A protein surface that mixes acidic side chains with an exposed tryptophan, a proline and stretches of open backbone poses an awkward chemical problem. Carboxylates attract positive charge, rings favor nonpolar company, and backbone groups need hydrogen-bond partners at the right distance and angle. Here that surface belonged to a Knr4/Smi1-like domain-containing protein from Betaproteobacteria, and the binder was a helical miniprotein of 68 residues. Every structure and outcome that follows was computed, and none was measured at the bench.

The target sequence was: MLKGDIPDKRECVLRDFERTINQTLPAAYRQFLLSTGGDTPLGNSFVVDEGDETWETEVSFFGLQTGAYCLYSVPENFIEYKGRIPTHLIPIGNDPGGNLICISIADETRGQVFFADHEYFSYDGEPNNDNAKFLAESITDFLDSLRDCLRN

The binder started as: MDERDREAVEMLKRVNPNDPEEVEALYRAMGPRRLRRILREASPEEREEIIRLVREKGLPYFERNLPR

A model of the two together, with the target as the first chain:
């Protein structure tokens, strides 16, 4: 259980966030947040495939914390990265290099999970949709893909 | 090797691996893609030195992404 996570408050925090974005989150992701509070599995490594090469990273999921721990929450990270990544991508976690793992709320890609490289974040213009890399069809598939150590 | 690559290598040399803020700053300045480019463009001697530093300092994000 994440530090600052309060299970009885998860539903309220989640619904308030959905009001902010004027949408519901993809159903499997909602269930993940409600059941776990966004707790990161022990095995959290995955591969980013960029065509000619692959590289390995790991995810630390955001949760539904409020107050002193809200910097680790989905709502706060949505605000933090608004305007820097495509608006249809909701940050759901980060990696050691400050890159984001995101879930799509666009109709055509709803529930799909993407990797957003911080080198391609927008700081003074419109975010570039072409730089997000597909990771999985759903949060369930993404979680199933995670490994303890990507060695050998 | 460009100026940002050289700056990233200097950060690697200076980083205190027990200081999470320094490690985070290094990882942000030199992602795995930049690390691999630096290693491809370095002399054999410089490449070996960089790999040695990564392993000696215990930087798992880089260690997992060293070329084989």
């Amino acid at each position: 259980m994440l530090k600052g996570d309060i299970p009885d408050k998860r539903e309220c925090v989640l619904r308030d966030f959905e009001r902010t974005i004027n949408q519901t989150l993809p159903a499997a992701y909602r269930q993940f947040l409600l059941s776990t509070g966004g707790d990161t599995p022990l095995g959290n490594s995955f591969v980013v495939d960029e065509g000619d090469e692959t590289w390995e990273t790991e995810v630390s999921f955001f949760g539904l914390q409020t107050g002193a721990y809200c910097l680790y929450s989905v709502p706060e990270n949505f605000i933090e990265y608004k305007g820097r990544i495509p608006t249809h991508l909701i940050p759901i976690g980060n990696d050691p290099g400050g890159n984001l793992i995101c879930i799509s709320i666009a109709d055509e890609t709803r529930g799909q999970v993407f990797f957003a490289d911080h080198e391609y974040f927008s700081y003074d213009g419109e975010p570039n949709n072409d730089n997000a890399k597909f990771l999985a069809e759903s949060i369930t598939d993404f979680l199933d893909s995670l490994r303890d150590c990507l060695r050998n | 090797m460009d100026e940002r690559d050289r700056e990233a290598v200097e950060m690697l040399k200076r980083v205190n691996p027990n200081d999470p803020e320094e490690v985070e700053a290094l990882y942000r300045a030199m992602g795995p893609r930049r690390l691999r480019r630096i290693l491809r463009e370095a002399s054999p001697e410089e490449r070996e030195e960089i790999i040695r530093l990564v392993r000696e300092k215990g930087l798992p994000y880089f260690e997992r992404n060293l070329p084989r």

In the starting model, the binder's second helix placed Tyr27 against the target's Pro96 and Arg28 against its His118. The third helix set Pro32 on the target's Trp55 and offered Arg33, Arg36 and Arg40 to nearby carboxylates. The fifth brought Tyr61, Arg64 and Asn65 to the target strand containing Glu56 and its surroundings. This design was the first running best, and each variant carried a single binder substitution on the running best of the moment.

Arg33Gln was predicted to bind about as well as the starting design. The arginine had formed salt bridges with the target's Glu50 and Asp117 and a hydrogen bond with its Tyr120. Glutamine gave these up and lay against the target's Trp55 instead. The tie suggested that contact with the indole could make up for the lost polar interactions, perhaps because exposed salt bridges gain little over contact with water. The substitution was not kept.

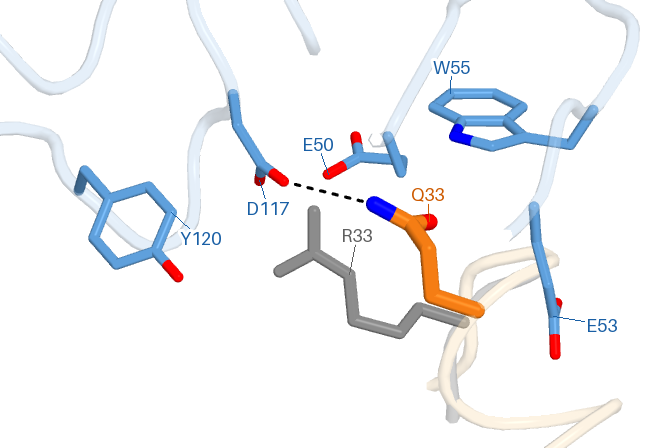
Arg33Gln is shown near the target's Glu50, Trp55, Asp117 and Tyr120, with the old side chain gray, the new one orange and target residues blue. Each close-up shows one of several predicted models, with close polar atoms joined by dashes; the text counts only contacts that most of the models share.

Asn65Leu, in the fifth helix, was predicted to bind far worse. Asparagine had rested against the target's Glu56 and hydrogen-bonded to its backbone, whereas the leucine variant could not be placed reliably on the target. Leucine is similar in size but has no amide, so it probably left a backbone group without a partner.

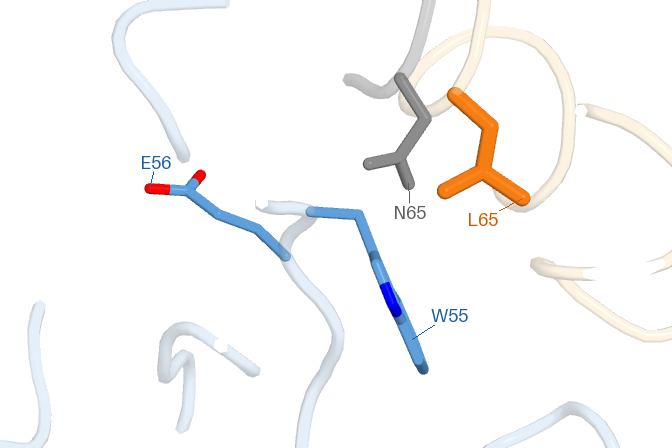
Asn65Leu is shown with the target's Trp55 and Glu56.

With Tyr61Arg, predicted binding was also far worse. The tyrosine had lain across the target's Thr57, Pro96 and Gly97 while hydrogen-bonding to its Asp95. Arginine might seem a natural partner for that aspartate, but no trustworthy arrangement of the complex emerged. A flexible, charged chain was presumably a poor replacement for a flat ring over proline and glycine.

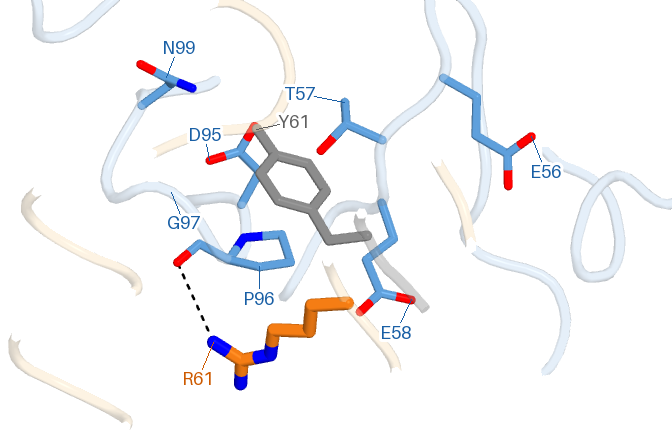
Tyr61Arg is shown among the target's Thr57, Asp95, Pro96, Gly97 and Asn99.

Next door, Phe62Trp was predicted to bind much worse, and its docking was uncertain. The phenylalanine had made no lasting contact with the target, so no lost interaction explained this. The larger indole may have disturbed the seating of the fifth helix within the binder.

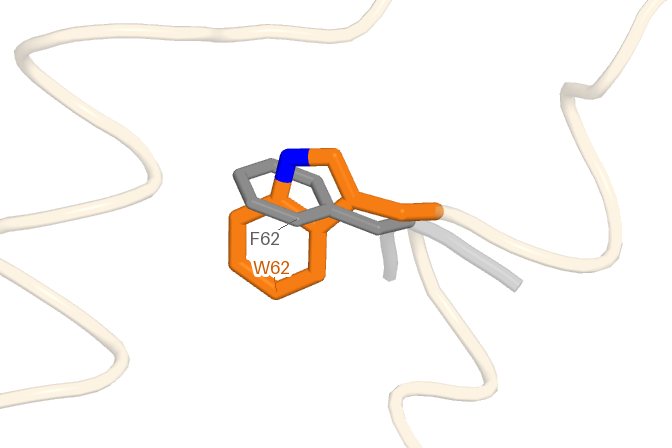
Phe62Trp is shown with no target residue near enough to draw.

Arg28Lys left predicted binding essentially unchanged. Arginine, in the second helix, had leaned on the target's His118, made a backbone hydrogen bond to it, and hydrogen-bonded to the target's Tyr123. Lysine retained only the backbone bond, which suggested that the other interactions added little. The starting design remained the running best.

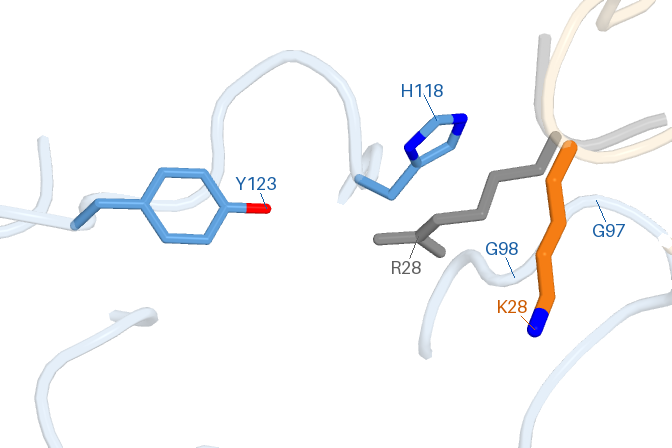
Arg28Lys is shown beside the target's Gly97, Gly98, His118 and Tyr123.

Arg64Tyr was predicted to bind worse. From the fifth helix, the arginine had lain along the target's Glu56, formed a salt bridge with its Glu58 and hydrogen-bonded to its Ser45. With tyrosine, the model settled on no dependable binding mode. A long, positive hydrogen-bond donor seemed better suited to this acidic spot than a rigid, neutral ring.

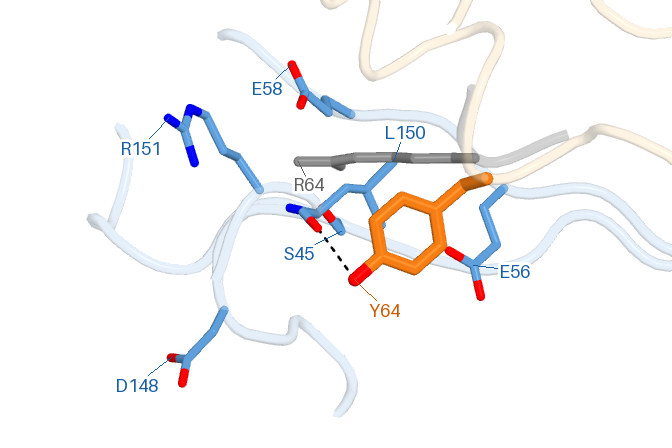
Arg64Tyr is shown with target residues including Ser45, Glu56 and Glu58.

For Pro32Asp, the prediction was far worse binding, again without a credible docked structure. Proline had set its ring against the target's Trp55, a common and favorable pairing. Aspartate replaced that nonpolar surface with a negative charge facing an already acidic region, and it also freed the backbone from proline's constraint. Any of these changes could have contributed.

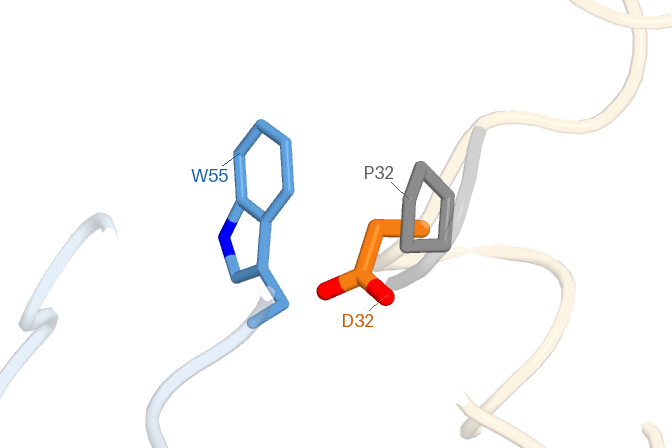
Pro32Asp is shown near the target's Trp55, with the variant laid onto the earlier design's pose.

Phe62Tyr was predicted to bind better and became the running best. Like phenylalanine, the tyrosine had no persistent contact with the target. The gains appeared elsewhere: the binder's Arg33 now rested against the target's Glu50 and Trp55, and the binder's Tyr61 also reached Trp55. The added hydroxyl may have adjusted how the helices sat, without the bulk of tryptophan, although the contacts did not reveal how.

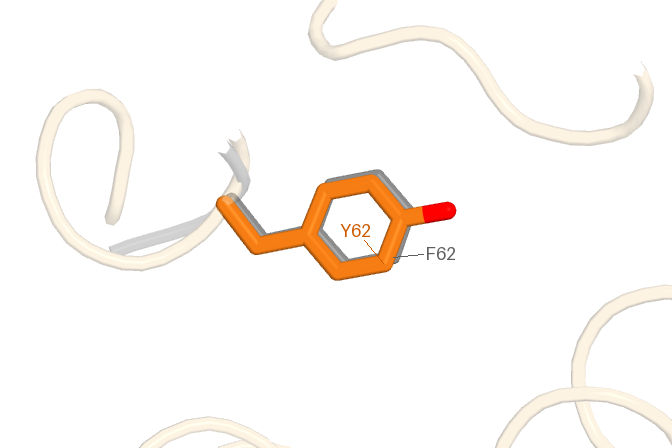
Phe62Tyr is shown without target residues, as none lies close enough.

On this new background, Arg33Tyr was predicted to bind worse. Arginine had been touching the target's Glu50 and Trp55 and forming salt bridges with Glu50 and Glu53. Tyrosine lay among the target's Glu50, Asp52 and Glu53 and hydrogen-bonded to Asp52, but it missed Trp55. Unlike glutamine earlier, it surrendered the charge without having the indole contact in return, which may explain the difference.

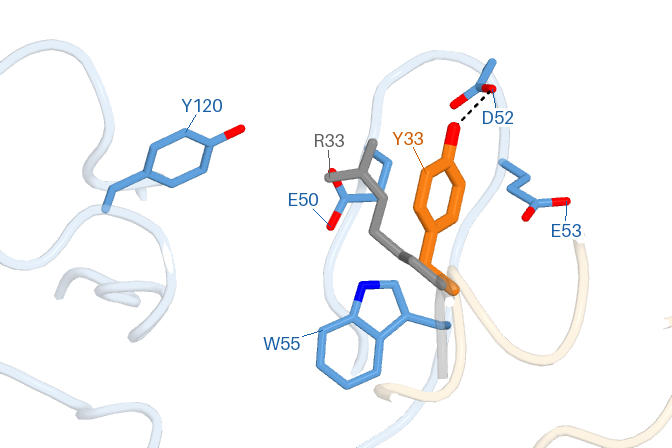
Arg33Tyr is shown with the target's Glu50, Asp52, Glu53 and Trp55.

Glu63Asp was predicted to bind about the same as the running best. The glutamate, in the fifth helix, had only grazed the target's Arg151. The shorter aspartate made both a salt bridge and a backbone hydrogen bond with it, and the binder's Arg33 picked up a salt bridge to the target's Asp52. These additions brought no evident benefit, possibly because Arg151 sits in a loop near the end of the chain, where pairing could cost flexibility. Glutamate stayed.

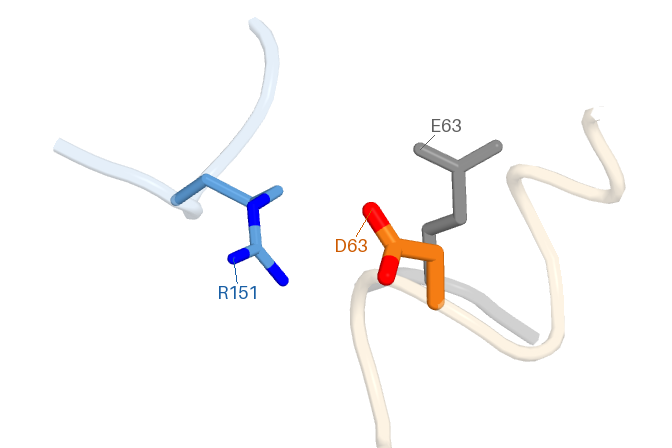
Glu63Asp is shown next to the target's Arg151.

Asn65Met was predicted to bind far worse. Asparagine had still been hydrogen-bonding to the backbone of the target's Glu56, and with methionine the binder's placement became unreliable. Methionine adapts its shape more readily than leucine, so the similar result pointed toward the missing amide as the problem.

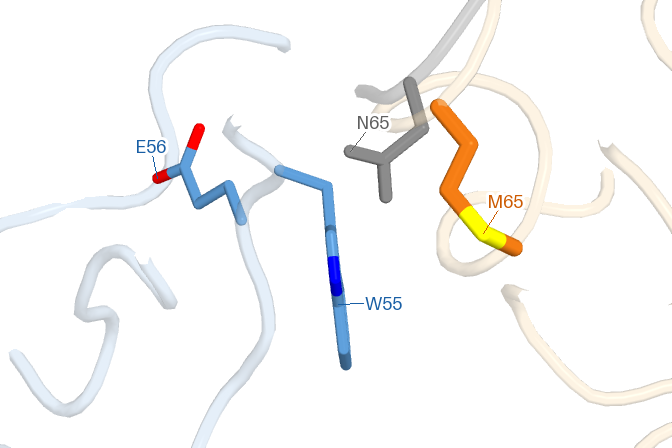
Methionine replaces the binder's Asn65 beside the target's Trp55 and Glu56.

Arg28Lys, now combined with Tyr62, again made no appreciable difference to predicted binding and was not carried forward. Lysine traded arginine's side-chain contact with the target's His118 for one with its Gly98, while the backbone hydrogen bond to His118 persisted. On both backgrounds, the two basic residues appeared interchangeable.

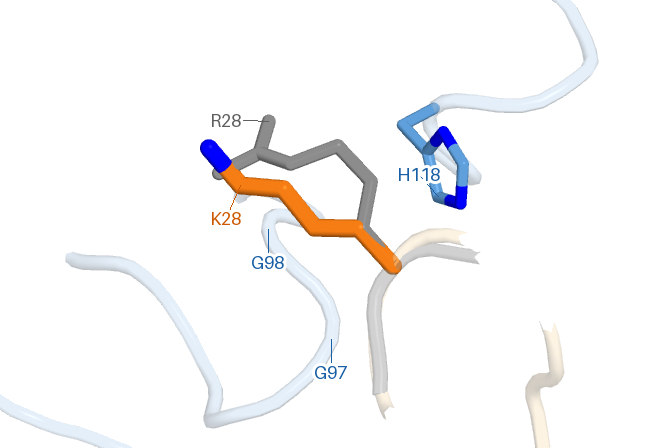
Arg28Lys is shown with the target's Gly97, Gly98 and His118.

Leu66Glu gave a variant predicted to bind far worse, with no well-defined position on the target. The leucine, in the loop after the fifth helix, had no consistent target contact, so the contacts left this unexplained. One possibility was that it helped hold the binder together near Asn65, a job that a carboxylate would do poorly.

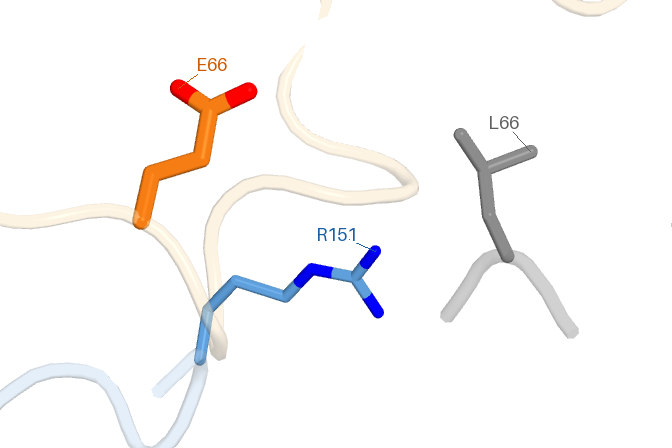
Leu66Glu is shown near the target's Arg151, with the variant superimposed on the earlier design's pose.

Val15Leu was predicted to bind better, and it joined Phe62Tyr in the running best. Neither valine nor leucine engaged the target steadily from this binder loop. The only new contact was a salt bridge between the binder's Arg33 and the target's Asp52, but that had also appeared with Glu63Asp to no advantage. Leucine may have filled space within the binder more fully, though the interface offered no clear explanation.

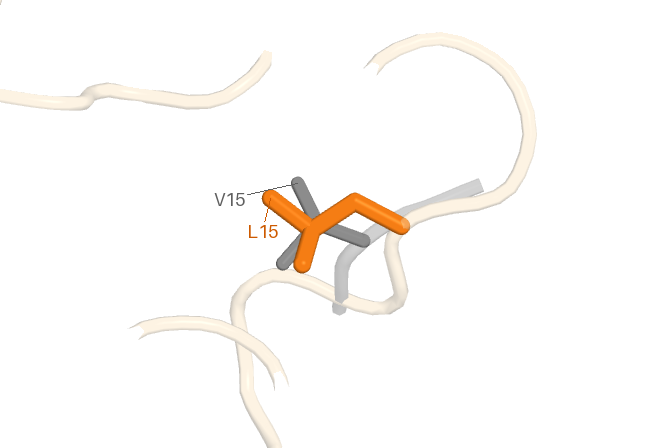
Val15Leu is shown alone, with no target residue within drawing range.

Tyr61Trp was predicted to bind worse. Tyrosine had been covering the target's Trp55, Pro96 and Gly97 and hydrogen-bonding to its Asp95 and Asn99. Tryptophan preserved the nonpolar contacts, but exchanged those hydrogen bonds for one to the target's Thr57, which it also touched. Elsewhere, the binder's Arg34 gained a salt bridge to the target's Glu119, and its Arg64 lost contact with the target's Cys149. Taken with the arginine result, this suggested that the site favored both a ring and a hydroxyl placed as in tyrosine.

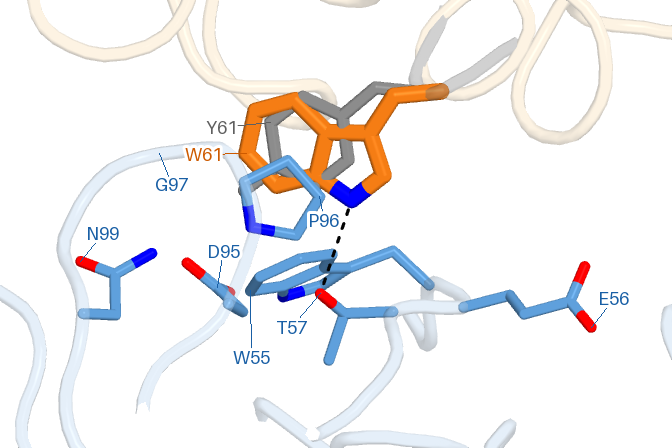
Tyr61Trp is shown among the target's Trp55, Thr57, Asp95, Pro96, Gly97 and Asn99.

Arg33Gly was predicted to bind far worse. Arginine had been in contact with the target's Glu50 and Trp55, with salt bridges to Glu50, Asp52 and Glu53, whereas glycine only brushed Glu53 and Trp55. The binder's Tyr61 lost its contact with Trp55 too, although its Arg34 gained a salt bridge to the target's Glu119. Removing the side chain probably left the indole poorly covered, and glycine may also have loosened the third helix.

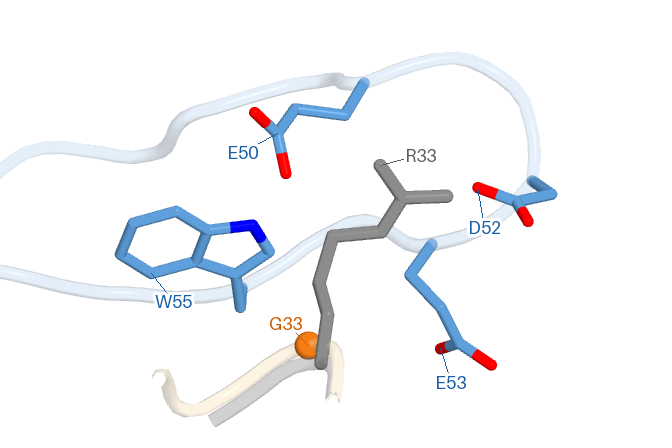
Arg33Gly is shown with the target's Glu50, Asp52, Glu53 and Trp55.

With Asn65Tyr, binding was predicted to be much worse, and the complex could not be modelled convincingly. Tyrosine can hydrogen-bond, but its hydroxyl sits much farther out than the asparagine amide that had met the backbone of the target's Glu56. Alongside leucine and methionine, this implied a need for a side chain that was both short and polar.

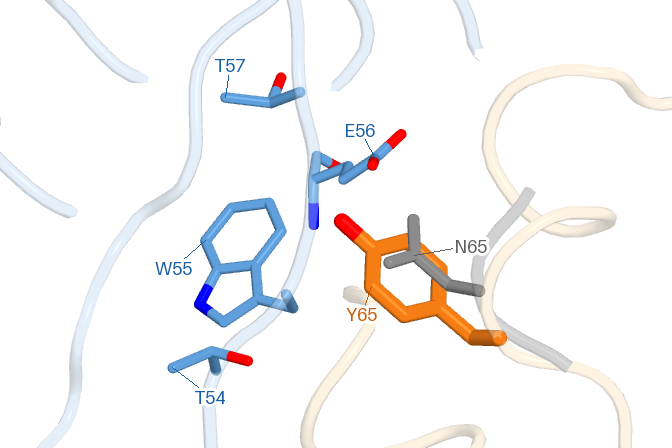
Asn65Tyr is shown along the target's Thr54 to Thr57, with the variant overlaid on the earlier design's pose.

Arg33Ile was predicted to bind better and became the running best. Isoleucine abandoned the salt bridges to the target's Glu50, Asp52 and Glu53 and nestled against Glu53 and Trp55. Despite its acidic surroundings, this position apparently benefited more from compact nonpolar contact with the indole than from charge. That reading fitted the other variants: polar glutamine reached Trp55 and broke even, while tyrosine and glycine lacked firm contact with it and fell behind.

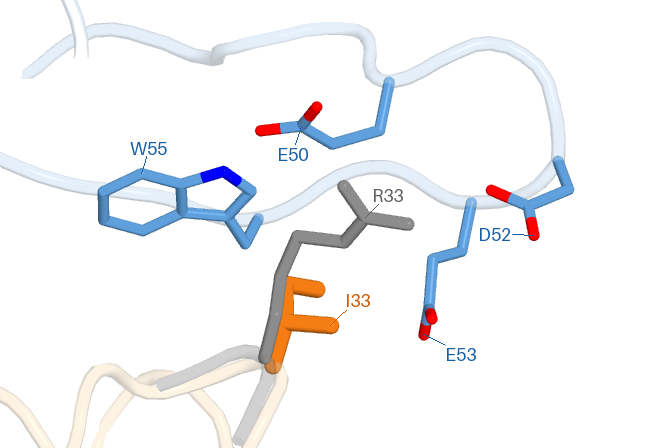
Arg33Ile is shown beside the target's Glu50, Asp52, Glu53 and Trp55.

The overall best design was therefore Val15Leu/Arg33Ile/Phe62Tyr. It was predicted to bind far better than the starting design, and its interface was modelled with confidence.

Its sequence was: MDERDREAVEMLKRLNPNDPEEVEALYRAMGPIRLRRILREASPEEREEIIRLVREKGLPYYERNLPR

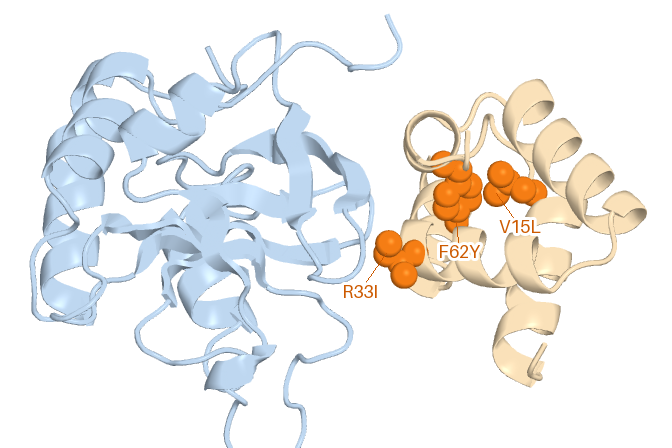
The whole final complex is shown with the target pale blue, the binder pale orange and the side chains that differ from the start as orange spheres.

What the predictions favored against this target was close coverage of its Trp55, surrounded by well-placed polar groups. The binder's Pro32, Ile33, Tyr61 and Asn65 all met that indole in the final model. Position 32 favored proline over aspartate, and position 33 did best with a branched aliphatic side chain. Position 61 favored tyrosine, lying over the target's Pro96 and Gly97 and hydrogen-bonding to Asp95 and Asn99. Position 65 favored a short amide for the backbone of the target's Glu56, and position 64 an arginine for its Ser45, Glu56 and Glu58. The binder's Arg4, Tyr27 and Arg36 also contacted the target's Glu119, Pro96 and Glu53, respectively, but were never varied.

Position 28 accepted either arginine or lysine, and position 63 either acidic residue. Away from direct contact, the predictions favored leucine at 15 and 66 and tyrosine at 62. They disfavored acids at 32 and 66, glycine or tyrosine at 33, arginine at 61, tryptophan at 61 or 62, tyrosine at 64, and nonpolar or bulky side chains at 65. Even on this acidic surface, extra salt bridges were an unreliable guide to better predicted binding.